Designing a minibinder against an actinomycete acyl-CoA thioesterase

The target was an acyl-CoA thioesterase from Actinomycetota, or possibly one domain of it. Enzymes of this family hydrolyze the thioester bond between an acyl group and coenzyme A.

Target sequence: MGGVCSQPAVPQADGWFSWQLRVGFAETDAQRIVHHAEYLVYMEEARCELVRALGVPYKLLEERGVNLVVTRADLIYKAPAVYDDLLRVRTRVGCVRSREVVFEYRIEHADSGRLLVEGVTQHVFVDRDLKAIRAPEWAVSALVHINSD

Starting minibinder, 93 residues: RERGATRAEALALFDRFRAEIREEIDELRRETGDPEEVEEFAERQAEADEGLEESFLRAQETRGASLEELEEYYRSMLRVRRAALRAFREALR

The predicted pose of the binder on its target:
């Protein structure tokens, strides 16, 4: 499976949602840096808050019989974070298709602006039986920017 | 780095967010030829805001976020919600 989304549906330059967190001690490993798997958790938390801010929180989707299931996650680790760093997780919708949505992430050190991690996750819309479904129109509308076709 | 924001400061910021969005939804109500669609949209926004408020307060209470950090979060929420509102307005045409 090649690229994330073949369509030029990338949001406009200032479409990033910013969410911040402070690194806890338990999240670091023996090298005293954040364990690489923790960035997936940070990305998930930021994604949840992005969709709340968009007005389509996961709880609303679930109440309507819809869930998102992660099918792929790609991360590029540029620089480490350590205990007590303030991180800015920038998240946006990359593209939306009939059954899929892609999210993009940039995790930065909040004080310096240094890029720490780049990420992309791919998700499929599923019903309560975990069968792939077409994304509801109201959910797609909230996720797609105004410069759509 | 400054002290963590108070709960009152966090609530005041979220109340501003809610008030700004309410004004935009009220404008949609006045302009629309499809009031049922606008009310469904407003209901979804209100439901989303319950969880969003909890997350916003968790940043203050559990993570000790400063007022500056919460203001950035507020601006980010507002920017994204306004994009969703714009998309919804376009879809109503």
């Amino acid at each position: 499976m090649g690229g994330v989304c073949s369509q030029p549906a990338v949001p406009q330059a200032d479409g990033w949602f910013s969410w911040q967190l402070r690194v806890g001690f338990a999240e670091t490993d023996a090298q005293r840096i954040v364990h690489h798997a923790e960035y997936l958790v940070y990305m998930e938390e930021a994604r949840c808050e992005l969709v709340r801010a968009l007005g389509v929180p996961y709880k609303l989707l679930e109440e309507r019989g819809v869930n998102l299931v992660v099918t792929r996650a790609d991360l590029i680790y540029k620089a480490p974070a350590v205990y007590d760093d303030l991180l800015r997780v920038r998240t946006r919708v990359g593209c939306v298709r009939s059954r899929e949505v892609v999210f993009e992430y940039r995790i930065e050190h909040a004080d310096s602006g240094r890029l720490l991690v780049e990420g992309v996750t791919q998700h499929v819309f599923v019903d309560r039986d975990l069968k792939a479904i077409r994304a509801p129109e109201w959910a797609v509308s909230a996720l797609v920017h105004i410069n759509s076709d | 780095r400054e002290r963590g924001a108070t709960r009152a400061e966090a609530l005041a910021l979220f109340d501003r967010f809610r008030a700004e969005i309410r004004e935009e939804i009220d404008e949609l109500r006045r302009e629309t030829g499809d009031p049922e669609e606008v009310e469904e949209f407003a209901e979804r926004q209100a439901e989303a805001d319950e969880g969003l408020e909890e997350s916003f307060l968790r940043a203050q209470e559990t993570r000790g976020a400063s007022l500056e950090e919460l203001e950035e979060y507020y601006r980010s929420m507002l920017r994204v919600r306004r994009a969703a509102l714009r998309a919804f307005r376009e879809a109503l045409r």

The site spanned an exposed strand (F17 to R22), a helix running from E45 to L54, and a loop and helix leading on to R64. All structures and outcomes here are model predictions, and real binding may differ. Each candidate was compared with the baseline, the best design up to that point. Substitutions always refer to the binder.

The first candidate was A10V/R44F/M77F. A10 had no steady target contact, R44 lay against target L60 and W138 near the like-charged R64, and M77 grazed target F17 and A53. It underperformed badly in silico. The model could not place it reliably, and no single substitution could be blamed.

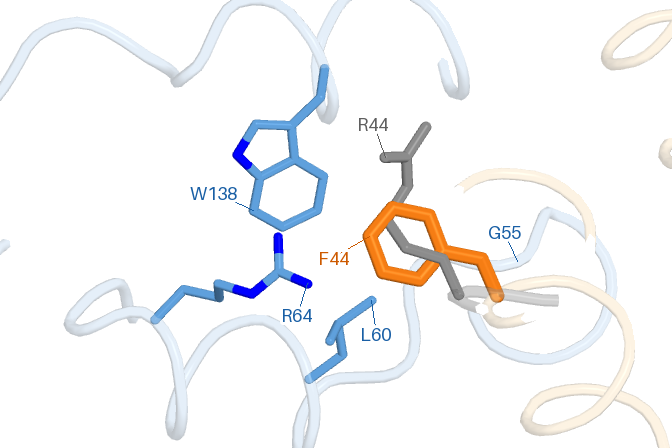
R44F overlaid on the baseline pose near target L60, R64 and W138, with the old side chain gray, the new one orange and target residues blue. Dashes in these pictures mark polar contacts in a single prediction; the discussion ignores those that don't recur across predictions.

In R1F/A48V/R81K, the original R1 sat near target R22, A48 rested on target G55 and P57, and R81 hydrogen-bonded to the backbone of target R52 and A53. The candidate ranked far worse, with no dependable pose. Valine may have crowded the loop, or lysine may have lacked arginine's hydrogen-bonding reach.

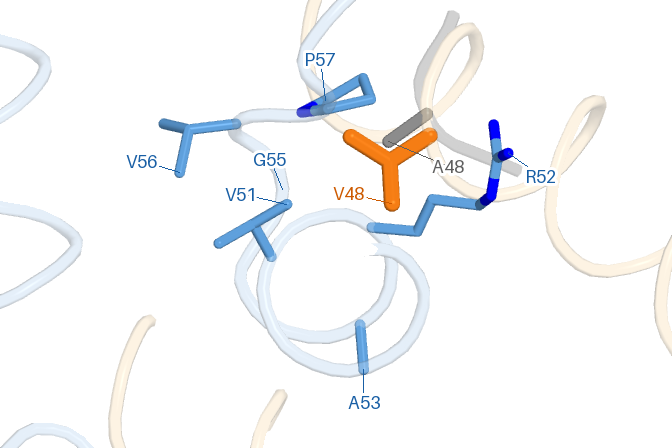
A48V overlaid on the baseline pose near target R52, G55 and P57.

A84R replaced a helix 4 alanine that touched target L54. By the model, it was much less likely to bind. No convincing complex emerged, suggesting that a long, charged side chain fitted poorly beside this leucine.

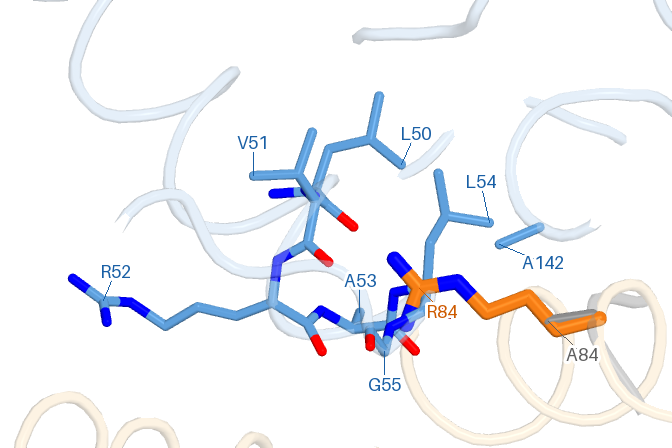
A84R overlaid on the baseline pose near target A53, L54 and G55.

R1W/A84F/R86L changed the arginine near target R22, the alanine on target L54 and an arginine that brushed target I146. It ranked far worse, and its placement was uncertain. Bulk at position 84 was a possible cause, though it was not isolated here.

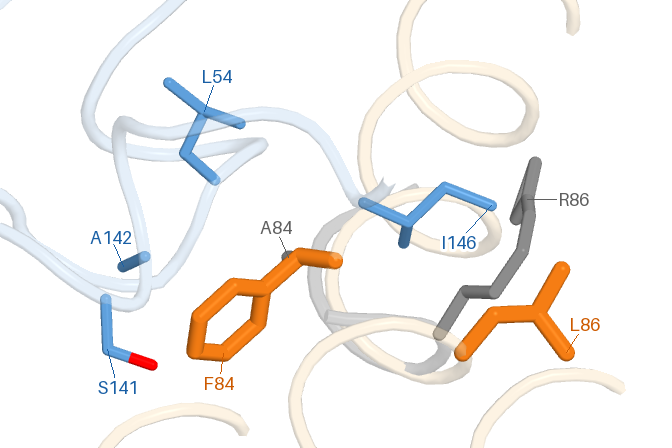
A84F and R86L overlaid on the baseline pose near target L54, A142 and I146.

Y73N altered a helix 4 tyrosine that lay on target F17 and W19 and hydrogen-bonded to target E49. It outperformed the starting design in silico and became the baseline. The pose shifted, with N73 touching target W19 and Q20 and hydrogen-bonding to the Q20 backbone. Binder R63 reached target L21, and binder E47 met target K59 and L60, while some contacts were lost. The short amide probably let helix 4 settle against the strand's exposed backbone.

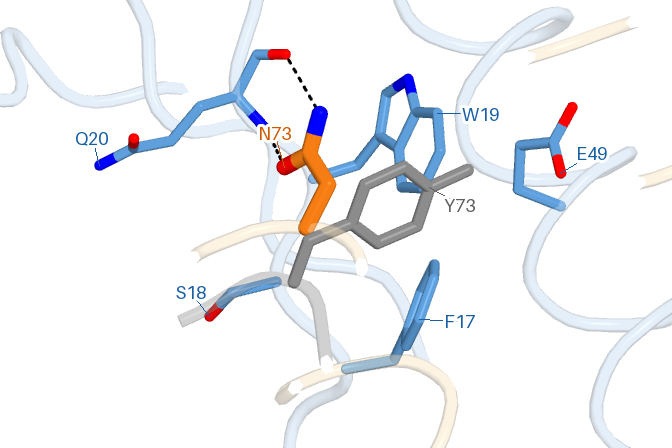
Y73N beside target F17, W19, Q20 and E49.

Next came R16E/R63Y/N73H. R16 had no persistent contact, and N73 held the backbone of target Q20. R63 touched target L21, hydrogen-bonded to the R22 backbone and formed salt bridges with E27 and E45. The candidate ranked far below the baseline and had no reliable pose. Losing the asparagine may have contributed, but the effects could not be separated.

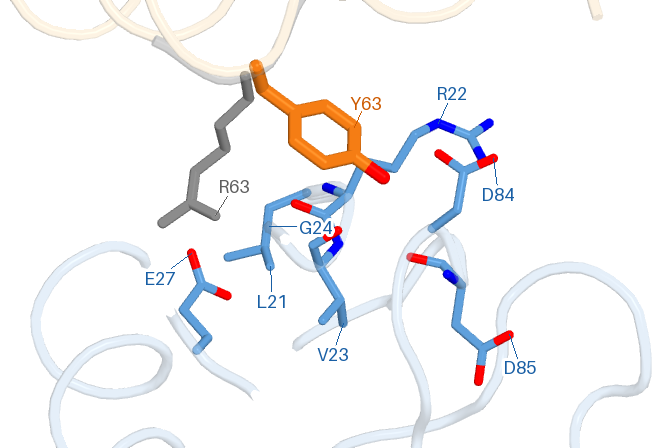
R63Y overlaid on the baseline pose near target L21, R22 and E27.

G51A added a methyl group to a loop residue that only skimmed target R52. The model judged it much less likely to bind. A51 packed against target R52 and P57, and binder R81 gained backbone hydrogen bonds, but binder E40 lost its salt bridge to target R64 and binder M77 left target E49. These trades did not clearly explain so large a drop. The turn may have needed glycine's backbone freedom.

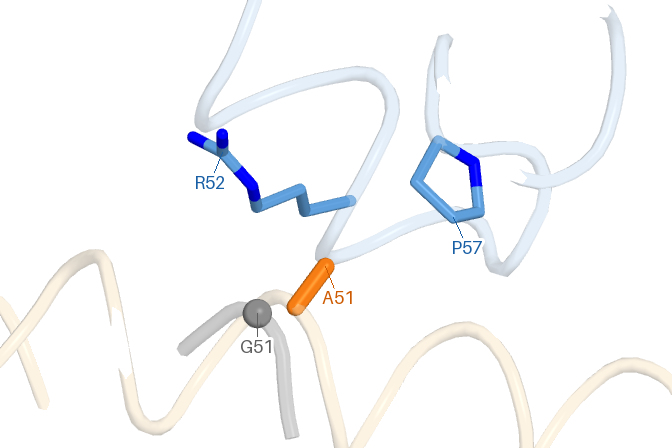
G51A beside target R52 and P57.

N73K/S76A/M77L changed the middle of helix 4. N73 and S76 hydrogen-bonded to the backbone of target Q20 and S18, respectively, while M77 now nestled among target F17, W19, E49, R52 and A53. The candidate underperformed severely in silico, without a credible placement. Removing both short polar side chains plausibly loosened the hold on the strand, although leucine might also have fitted poorly.

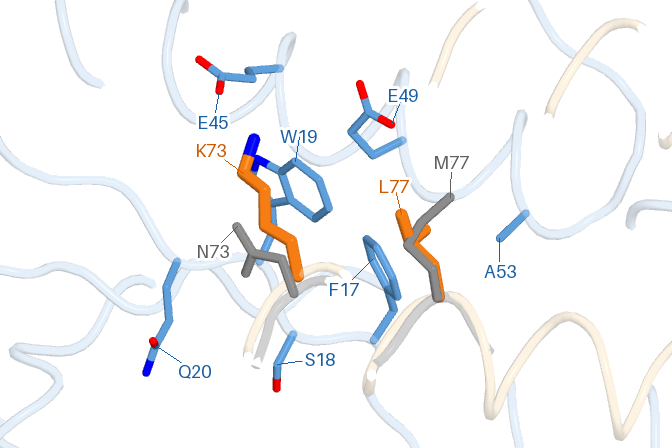
N73K and M77L overlaid on the baseline pose near target F17, W19, Q20 and E49.

E40Y replaced the helix 2 glutamate that formed a salt bridge with target R64. It ranked worse. Y40 hydrogen-bonded to R64 instead, and despite gains elsewhere, binder E47 lost target K59 and L60 and binder M77 lost target F17. The larger ring may have disturbed nearby packing.

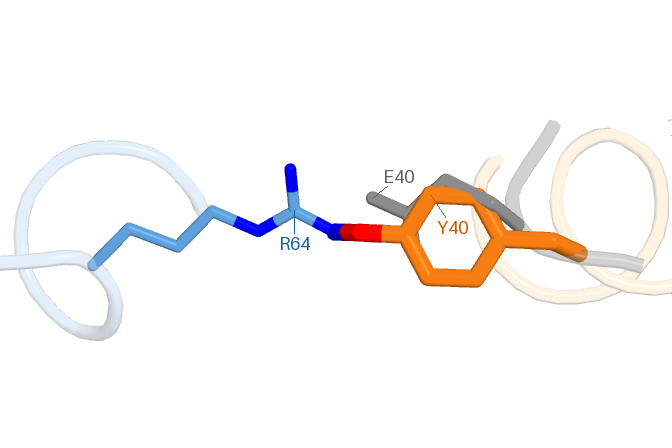
E40Y beside target R64.

S76T modified the serine that touched target F17 and hydrogen-bonded to the S18 backbone. Its predicted chance of binding fell sharply, and the model found no trustworthy pose. Threonine retains the hydroxyl, so its extra methyl group probably lacked room or suited the helix poorly.

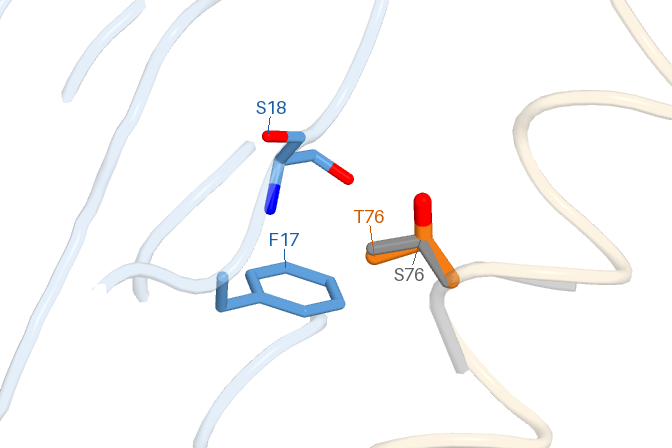
S76T overlaid on the baseline pose near target F17 and S18.

A65L enlarged a residue in the loop before helix 4 that had no steady target contact. It ranked better and was carried forward. L65 packed against target L21, binder E69 and E72 gained hydrogen bonds to target Q20, and binder R81 gained one to the R52 backbone. Leucine likely covered a hydrophobic spot beyond alanine's reach, steadying the neighboring polar contacts.

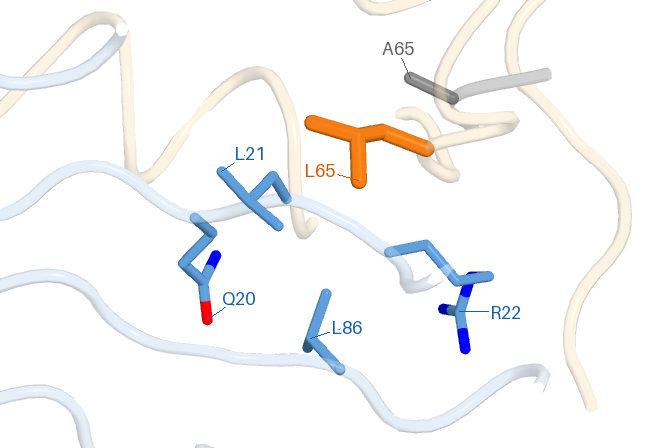
A65L beside target Q20, L21, R22 and L86.

Q45M/R63Y/G64Q followed. Q45 grazed target L54 and G55, and G64 grazed target R22. R63 touched target L21 and Y42, held the R22 backbone and paired with E27 and E45. The candidate outperformed the baseline in silico and replaced it. M45 packed on target G55, while Q64 remained marginal. Y63 lay against target L21, R22 and E45, with a backbone hydrogen bond to R22 and a hydrogen bond to E45. Tyrosine's ring and hydroxyl seemed to suit this partly hydrophobic, partly charged patch, but the gain belonged to the three substitutions together. R63Y had also appeared in a much poorer combination earlier.

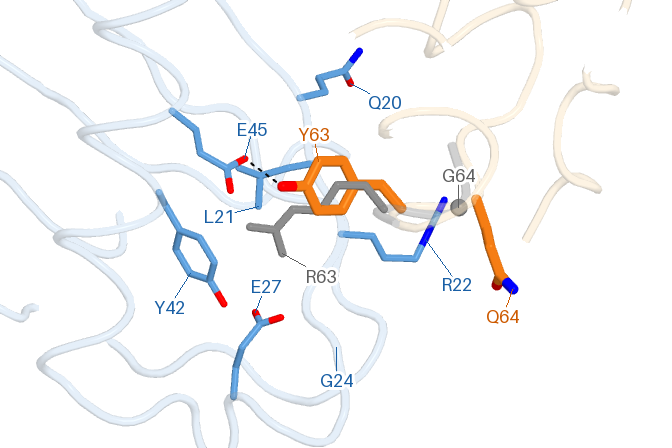
R63Y and G64Q beside target L21, R22, E27 and E45.

E40D shortened a glutamate that by then had no lasting target contact. It ranked about the same and was not kept. D40 formed a salt bridge with target R64, while binder R1 lost contact with target D84. An exposed ion pair, competing with water, perhaps added little.

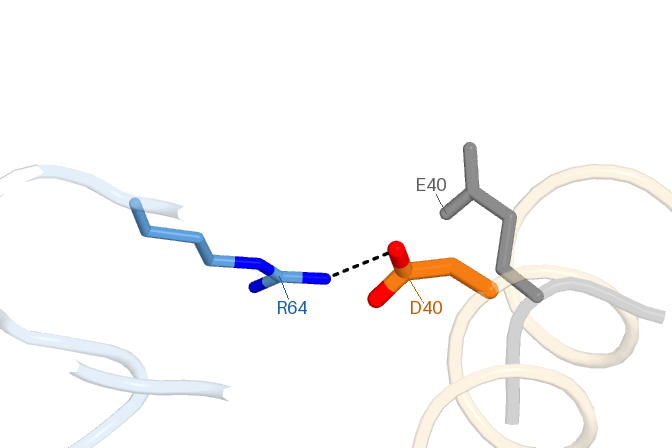
E40D beside target R64.

L65E/E69R/R79E introduced one charge and reversed two others. L65 rested on target L21, and R79 brushed target P11 and Q12. E69 paired with target R22, touched L86 and made a backbone hydrogen bond to Q20. The candidate was far less likely to bind, by the model, which could not settle on a pose. A charge against L21 and an arginine facing R22 were both plausible causes.

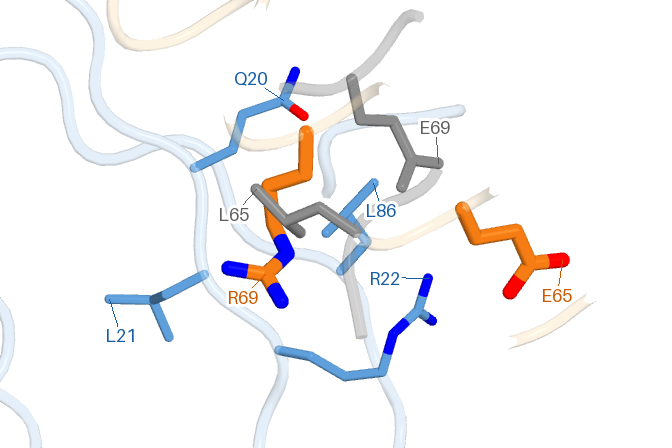
L65E and E69R beside target Q20, L21, R22 and L86.

A84R was tried on the current baseline, where A84 only lightly touched target A53 and L54. It ranked far worse, again without a reliable pose. Even a lightly contacting alanine apparently could occupy a spot unsuited to arginine.

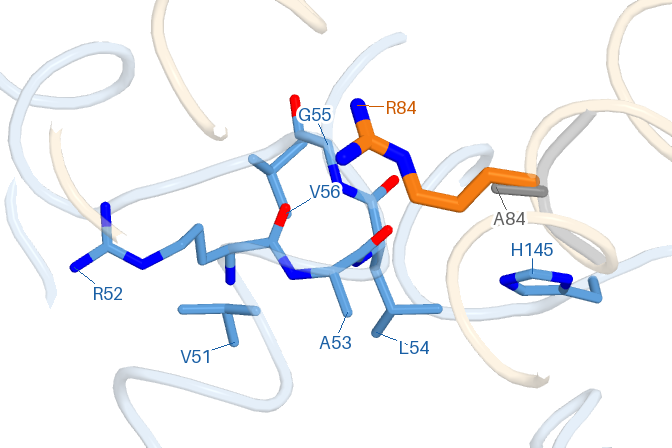
A84R overlaid on the baseline pose near target A53, L54 and H145.

Y63M replaced the tyrosine that engaged target L21, R22 and E45. It underperformed by a wide margin in silico. The pose shifted and M63 made no steady target contact. Hydrophobicity alone seemed insufficient, since methionine lacks the polar tip with which both arginine and tyrosine had engaged E45.

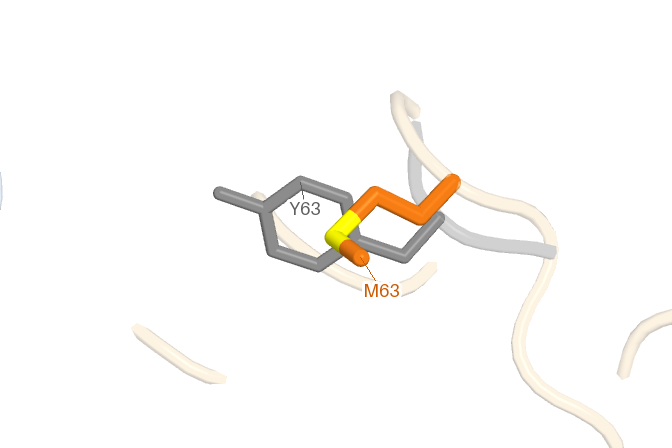
Y63M, with the earlier binder overlaid on the new pose and no target residue close enough to draw.

The best design overall carried Q45M/R63Y/G64Q/A65L/Y73N. It ranked far better than the start, and its interface was predicted with confidence.

Final sequence: RERGATRAEALALFDRFRAEIREEIDELRRETGDPEEVEEFAERMAEADEGLEESFLRAQETYQLSLEELEENYRSMLRVRRAALRAFREALR

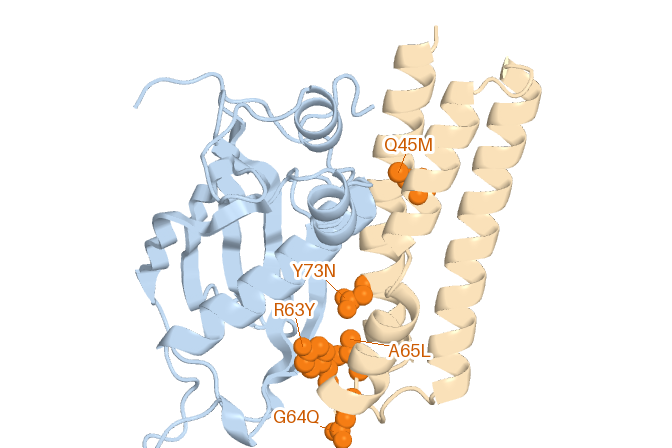
The final complex, with the target pale blue, the binder pale orange and side chains that differ from the start shown as orange spheres.

The predictions favored a binder that followed the target's exposed strand closely. Short polar side chains, binder N73 and S76, hydrogen-bonded to the backbone of target Q20 and S18, while acidic E69 and E72 paired with target R22 and R88. Target L21 was best served by a hydrophobic residue at binder position 65, alongside a residue at 63, here tyrosine, able to pack and also hydrogen-bond to target E45. Binder M77 covered target W19, V80 filled the hydrophobic patch of target F17, L50, A53 and L54, and R81 held the backbone of target R52 and A53.

The model disfavored arginine at binder position 84, alanine in place of G51, threonine at 76, methionine at 63 and, less strongly, tyrosine at 40. Reversing the charge opposite target R22 also looked risky, though it was tested only in combination.